User: The target is a PilZ domain-containing protein from Bacillaceae, and the binder is a nanobody.

Target sequence: MGDRRYKRNEAFRYDFGKPLNCEYRQIKVVHDNIEIKSAPNAGEILNISPNGLQLSSEKGNRNLKNGEKVEFTFTLATEPFVMIGEVVWEKNEFHSTLYGVKFLTLGMEKAIVDDLKKFAKNQLKK

Starting nanobody: QVQLVESGGGLVQPGRSLRLSCAASGYTISDYYVAWYRQAPGKQRELVASILSSGYAVYADSVKGRFTISRDNGKNTVYLQMNSLKPEDTAVYYCNVNADDYWGQGTQVTVSS

Backbone model:
Amino acid sequence: MGDRRYKRNEAFRYDFGKPLNCEYRQIKVVHDNIEIKSAPNAGEILNISPNGLQLSSEKGNRNLKNGEKVEFTFTLATEPFVMIGEVVWEKNEFHSTLYGVKFLTLGMEKAIVDDLKKFAKNQLKK
Amino acid sequence: QVQLVESGGGLVQPGRSLRLSCAASGYTISDYYVAWYRQAPGKQRELVASILSSGYAVYADSVKGRFTISRDNGKNTVYLQMNSLKPEDTAVYYCNVNADDYWGQGTQVTVSS
């Protein structure tokens, strides 16, 4: 390895041309670590990496807050993923609110990368 | 003024169907997120079904498989088709378009046991 003053440590990030539909649910901890999930909300994933995603939520949908724990359900190429994430930023836009989410679910990085590769190949065949 | 008109409620026997309508005037409803809520006496209002401007729809667990939300852009209307109705579905149903700005007045659905 060469010079260590600059390291390119970029996670693979896939930008969806057509946003990926997902369901998301707010998670709230109540009595003695029991978790309650909200009703499912419809959302759109704009991009994803092994470490997180960017969610777009149309105005009128359930608002999320920084630090909030959220369950995401989405399908890339094969099986559905169920990922827990934490909201790390939000940005209001005219018709939607954008959220940056870091994944809290561990050990799924390779599965996401592998399925994104399959998804990307399927898009090229069309 | 901008107005939402809910219709299609009524008194029905369990197992029957109803279709609720949410018709808008003063704006184009197809450009917006639309949701149906319901509120039974003494209970909090709960989300029943919602539909993105893209047409992607999501349902509360209690109604999934029985209710369908849909759009008819030609009529500027969103529908809630309610099949296999149960007494637990008795409530006033409200549509909401972009929750900050537009609410309907509600339509009563009563499912007699």

Where do they meet?

Advisor: The modelled site spans strands and loops of the target, around Asn21 to Arg25, Pro40 to Glu44 and Glu58 to Asn61. Numbering is sequential along each chain and follows no antibody scheme. All structures and outcomes here are computed rather than measured, with each edit's effect inferred from how a prediction rates the interface. Each candidate is compared with the parent sequence, meaning the best design so far.

User: In the binder's CDR1, Tyr33 rests against target Gly60 and Asn61. What does Tyr33Phe do?

Advisor: It scores about level with the parent sequence and is not kept. Phenylalanine touches the same two loop residues, which suggests that the tyrosine hydroxyl adds little in this pose.

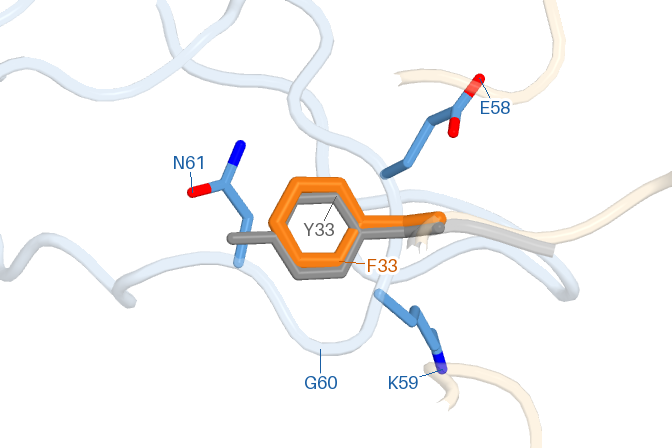
Tyr33Phe beside target Glu58 to Asn61, with the old side chain gray, the new one orange and target residues blue. Throughout, dashed lines are the polar contacts of just the one model drawn; the text follows the consensus of the predictions, so the two can differ.

User: Leu52 in CDR2 lies against target Ala42, Glu44 and Glu58. How does Leu52Ala fare?

Advisor: Predicted affinity falls sharply, and the nanobody has no reliable placement. Leucine probably fills the space between the target's alanine and the carbon stems of its glutamates, which a lone methyl group cannot span.

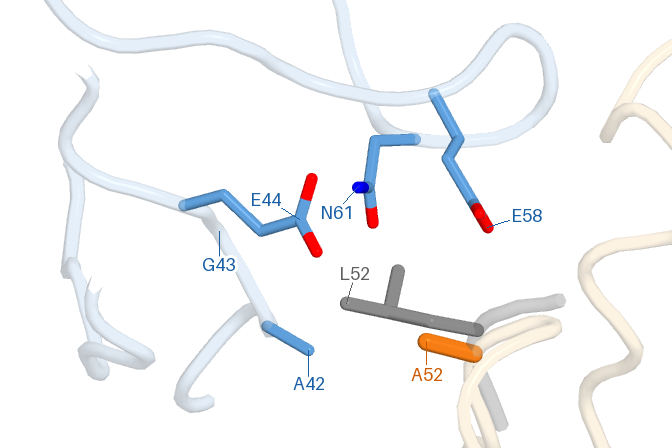
Leu52Ala with target Ala42, Gly43, Glu44, Glu58 and Asn61.

User: Ser53 in CDR2 hydrogen-bonds to target Glu58 through both backbone and side chain. What about Ser53Arg?

Advisor: That candidate comes out far behind in the prediction, with its pose unresolved. Arginine could in principle pair with glutamate, but its long side chain probably cannot reproduce serine's close hydrogen-bonding geometry.

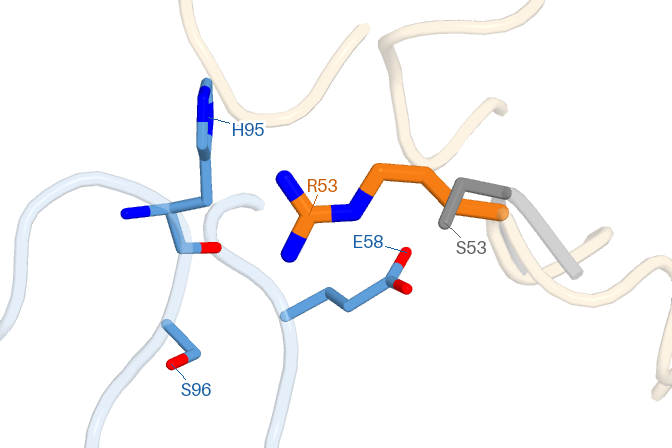
Ser53Arg overlaid on the parent pose, with target Glu58, His95 and Ser96.

User: Tyr56 in CDR2 covers target Asn21, Cys22 and Ala42. What happens with Tyr56Asn?

Advisor: It scores far below the parent sequence, and no dependable complex emerges. A small polar amide likely cannot replace the broad surface that the ring lays across these strands.

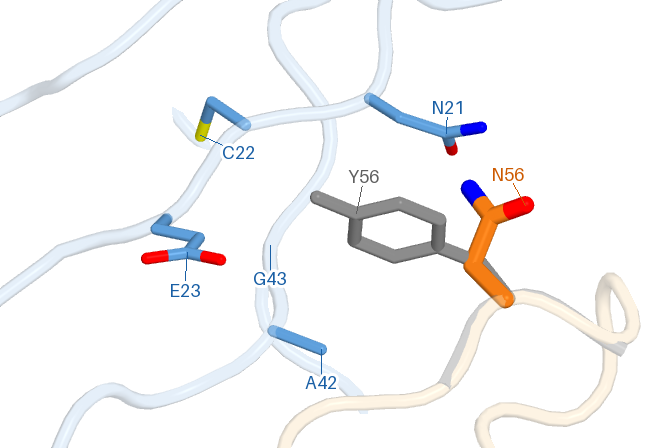
Tyr56Asn overlaid on the parent pose, with target Asn21, Cys22, Glu23, Ala42 and Gly43.

User: Suppose binder Tyr33, against target Gly60 and Asn61, takes the edit Tyr33Ser?

Advisor: The edit is computed to be unfavorable. Serine still touches Gly60, hydrogen-bonds to target Glu58 and pairs backbones with target Lys59. Binder Tyr32 now meets Lys59 and binder Val97 forms a backbone hydrogen bond with Gly60, while binder Tyr56 loses target Cys22. The added contacts apparently do not make up for the missing ring.

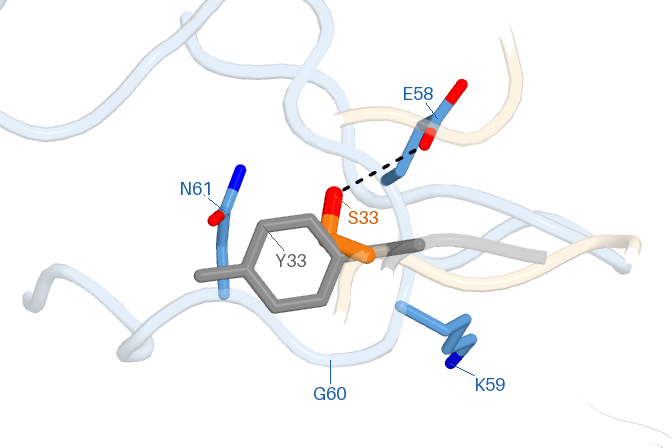
Tyr33Ser with target Glu58, Lys59, Gly60 and Asn61.

User: Tyr59 in CDR2 only grazes target Pro40. What does Tyr59Asp give?

Advisor: A large fall in predicted affinity, with no trustworthy pose. So faint a contact does not explain it. One possibility is that added negative charge suits a site with several glutamates poorly.

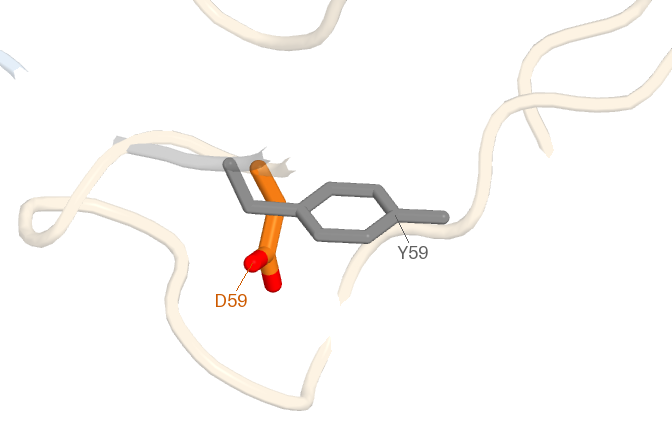
Tyr59Asp overlaid on the parent pose, with no target residue close enough to draw.

User: And Leu52Gly, where the binder's leucine meets target Ala42, Glu44 and Glu58?

Advisor: It comes out far behind, and the prediction cannot settle on a placement. As with alanine, lost nonpolar packing is the likely cause, and glycine may also loosen the loop.

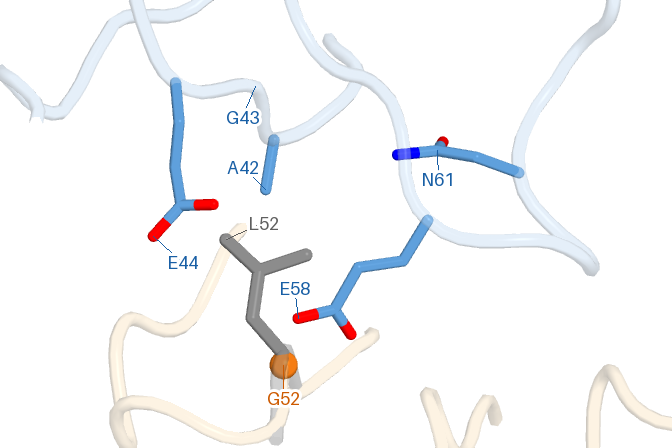
Leu52Gly overlaid on the parent pose, with target Ala42 to Glu44, Glu58 and Asn61.

User: Tyr56His changes the binder ring lying over target Asn21, Cys22 and Ala42. How does it score?

Advisor: Far below the parent sequence, with an uncertain pose. Histidine is aromatic but smaller and more polar. Taken with asparagine, it suggests that this patch needs something closer to tyrosine's size and character.

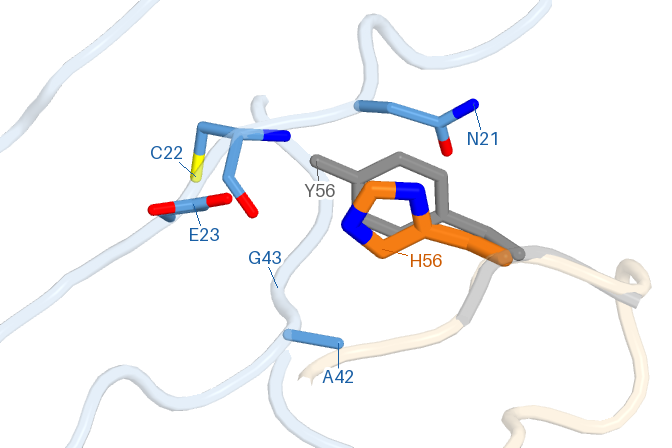
Tyr56His overlaid on the parent pose, with target Asn21 to Glu23, Ala42 and Gly43.

User: What about Ser53Gln, at the binder serine that hydrogen-bonds to target Glu58?

Advisor: It is computed to be strongly unfavorable, and the new contacts cannot be read reliably. Glutamine can donate hydrogen bonds, but its donor sits farther from the backbone and may overshoot the glutamate.

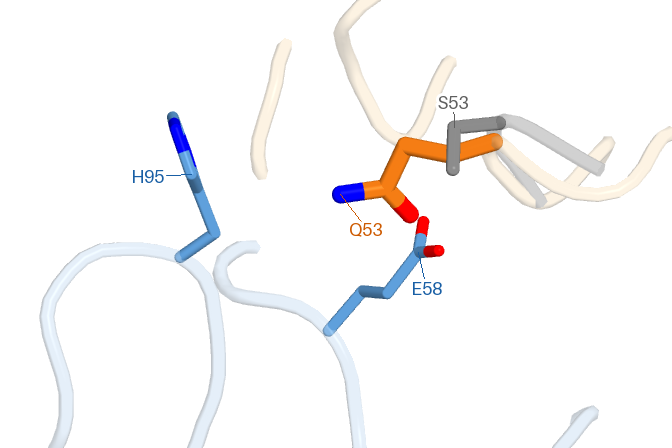
Ser53Gln overlaid on the parent pose, with target Glu58 and His95.

User: Binder Tyr59 brushes target Pro40. How does Tyr59Glu compare?

Advisor: Predicted affinity falls steeply, leaving no convincing pose. Both acidic replacements behave alike despite their different lengths, which could reflect either their charge or the loss of the ring.

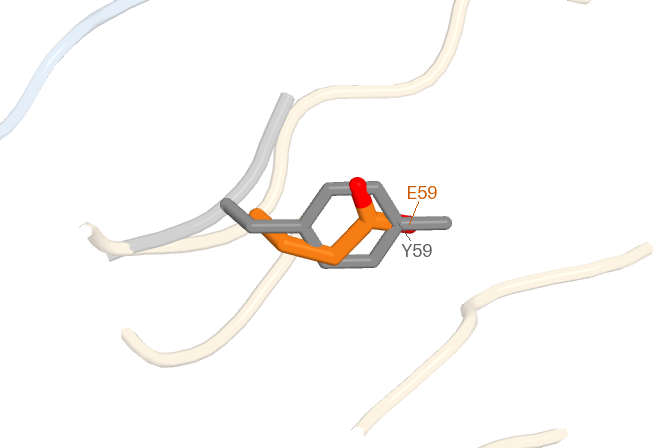
Tyr59Glu overlaid on the parent pose, with no target residue near enough to show.

User: Ser53Thr adds a methyl group beside the binder hydroxyl that bonds to target Glu58. What follows?

Advisor: This candidate scores far below the parent sequence and has no secure placement. The hydroxyl remains, but the branch may crowd the loop or turn the donor away. Arginine, glutamine and threonine are all larger than serine, so a tight fit is a plausible common explanation.

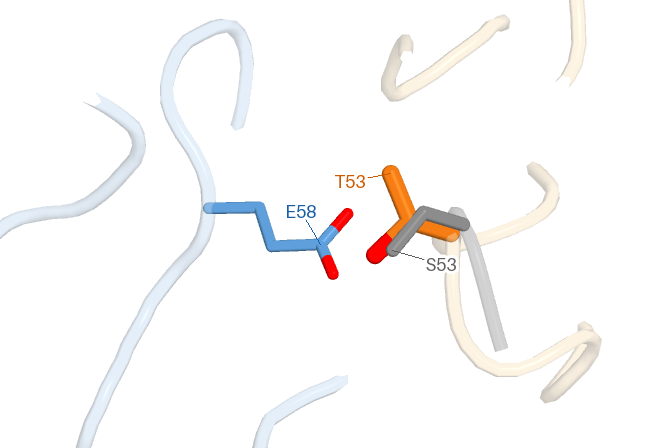
Ser53Thr overlaid on the parent pose, with target Glu58.

User: Val58 in CDR2 nestles among target Glu23, Pro40, Asn41 and Ala42. What does Val58Ile do?

Advisor: It comes out far behind in the prediction, without a well-defined complex. Isoleucine is just one carbon larger and similarly hydrophobic, so valine may already fill the available space.

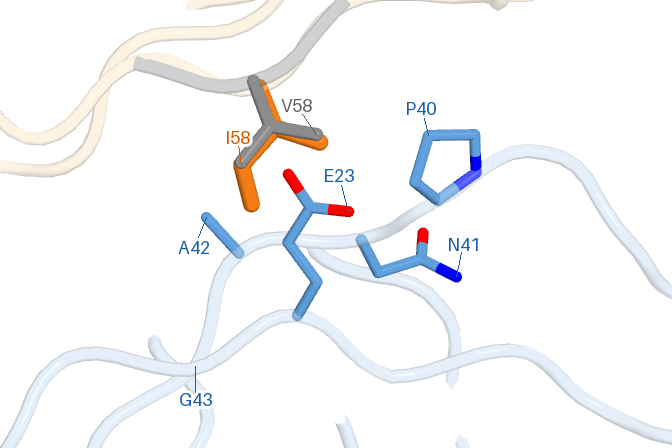
Val58Ile overlaid on the parent pose, with target Glu23 and Pro40 to Gly43.

User: Ala57 in CDR2 has no consistent contact with the target. What about Ala57Thr?

Advisor: The edit is computed to be highly unfavorable, and the pose becomes doubtful. Contacts offer no explanation, though a branched side chain might disturb the positions of binder Tyr56 and Val58 on either side.

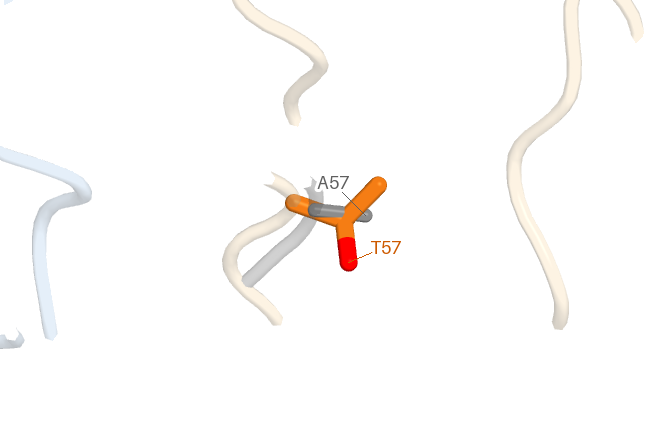
Ala57Thr overlaid on the parent pose, with no target residue within drawing range.

User: And Tyr59Lys, at the binder tyrosine that skims target Pro40?

Advisor: Predicted affinity is essentially unchanged, so the starting design remains the parent sequence. Lysine touches Pro40 just as lightly. The ring therefore seems dispensable, making negative charge the likelier problem with aspartate and glutamate.

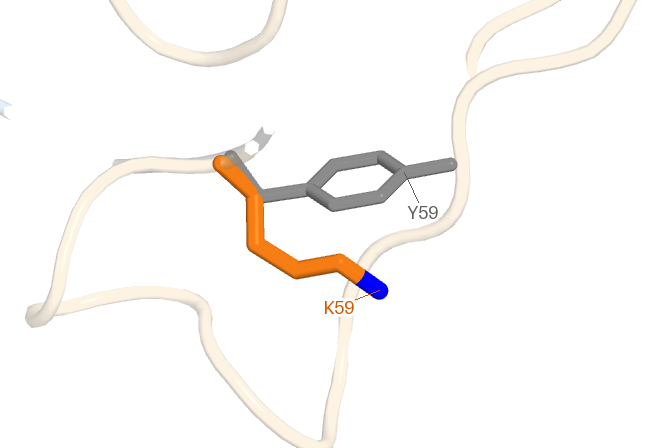
Tyr59Lys, with no target residue close enough to draw.

User: In CDR3, Ala99 sits against target Gly60. What happens with Ala99Thr?

Advisor: It comes out far ahead in the prediction and becomes the parent sequence. Threonine itself hardly touches Gly60, and the gains appear elsewhere. Binder Tyr33 now hydrogen-bonds to target Asn41 and, through its backbone, to target Glu58. Framework Leu47 also meets Asn41, and binder Lys64 no longer sits near the like charge of target Arg25. The edit probably helps by shifting how the nanobody is seated.

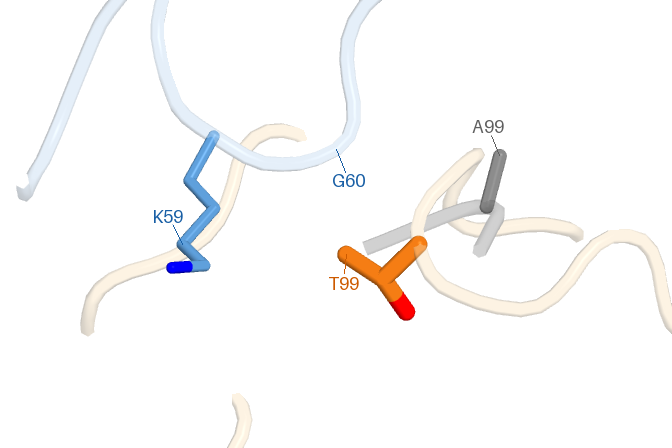
Ala99Thr with target Lys59 and Gly60.

User: With Thr99 in place, binder Tyr33 hydrogen-bonds to target Asn41, lies against Asn41, Gly60 and Asn61, and uses its backbone to bond with Glu58 and Lys59. What does Tyr33Phe do here?

Advisor: It scores far below the parent sequence, so tyrosine stays. Phenylalanine retains the packing and backbone bonds but loses the hydrogen bond to Asn41, and binder Lys64 is again close to target Arg25. The hydroxyl that was dispensable earlier appears to matter now that it has a partner. An edit's effect can depend on the rest of the sequence.

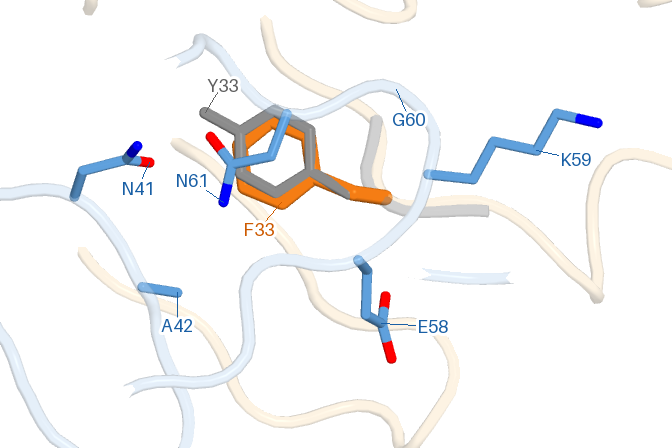
Tyr33Phe with target Asn41, Ala42 and Glu58 to Asn61.

User: Val97 in CDR3 makes glancing contact with target Gly60. How does Val97Pro fare?

Advisor: Predicted affinity rises, and the edit joins Ala99Thr in the parent sequence. Proline only brushes target Lys59 and Gly60, so direct contacts explain little. Its ring restricts the backbone and may hold CDR3 in a suitable shape.

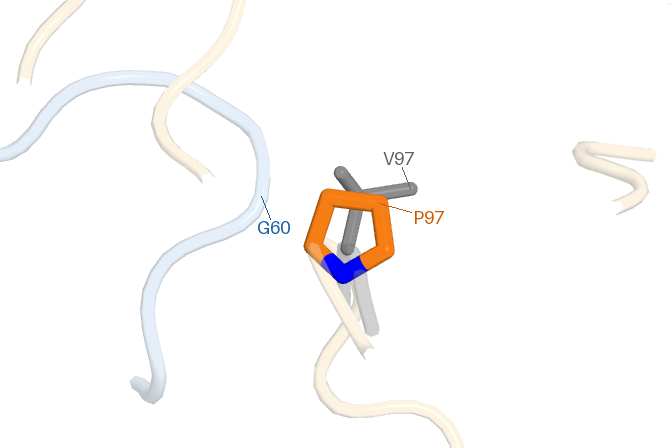
Val97Pro with target Gly60.

User: Binder Leu52 now touches target Gly43 as well as Ala42, Glu44 and Glu58. What does Leu52Ala give in this setting?

Advisor: It is computed to be very unfavorable and is not kept. Once more there is no reliable pose, suggesting that the CDR3 edits cannot compensate for losing leucine's packing.

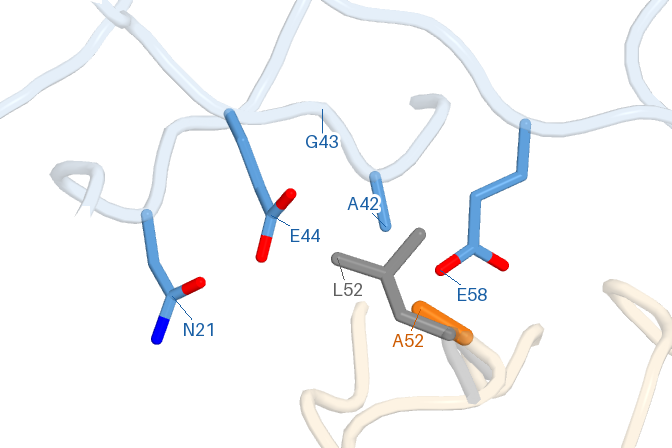
Leu52Ala with target Asn21, Ala42, Gly43, Glu44 and Glu58.

User: Binder Tyr33 still bonds to target Asn41, Glu58 and Lys59 and covers Gly60 and Asn61. What about Tyr33Asp?

Advisor: That candidate comes out far behind, with no credible placement in the prediction. Aspartate removes the ring, is probably too short to reach Asn41, and may be repelled by target Glu58.

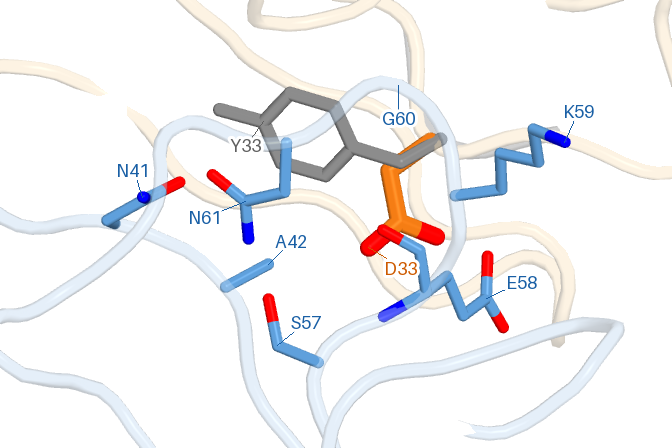
Tyr33Asp overlaid on the parent pose, with target Asn41, Ala42 and Ser57 to Asn61.

User: Which design is best overall?

Advisor: The one carrying Ala99Thr and Val97Pro, which scores far above the start and has a confidently predicted interface.

Final nanobody: QVQLVESGGGLVQPGRSLRLSCAASGYTISDYYVAWYRQAPGKQRELVASILSSGYAVYADSVKGRFTISRDNGKNTVYLQMNSLKPEDTAVYYCNPNTDDYWGQGTQVTVSS

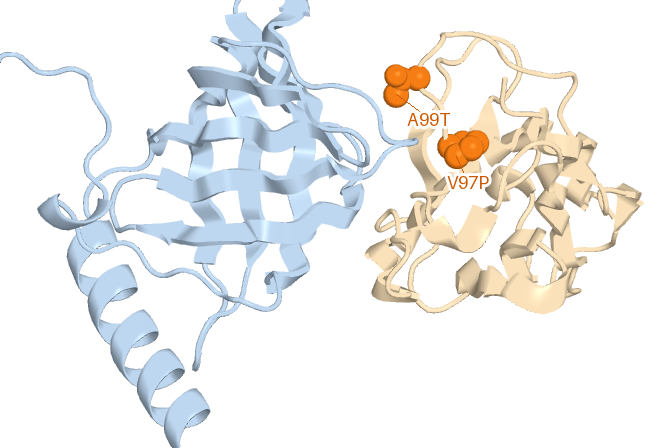
The whole final complex, with the target pale blue, the binder pale orange and side chains that differ from the start as orange spheres.

User: What does this target want from a binder?

Advisor: The predictions favor a closely fitted CDR2. That means leucine's nonpolar bulk at binder position 52, a small serine at 53 to hydrogen-bond with target Glu58, a broad tyrosine ring at 56 and a compact valine at 58. In CDR1 they favor Tyr33, with its ring on the target loop and its hydroxyl reaching target Asn41. In CDR3 they favor Pro97 and Thr99, apparently for loop shape and seating.

The modelled interface also has binder Tyr32 against target Lys59, binder Leu47 against target Asn41, binder Ser50 hydrogen-bonding to Asn41 and the target's Ala42 backbone, and a salt bridge from binder Asp61 to target Arg25. No candidate edits these residues, so their importance is untested.

The predictions disfavor shrinking binder positions 52 or 56, enlarging 53, 57 or 58, and placing an acid at 59. At position 33 they disfavor losing the ring, and also losing the hydroxyl once it bonds to target Asn41.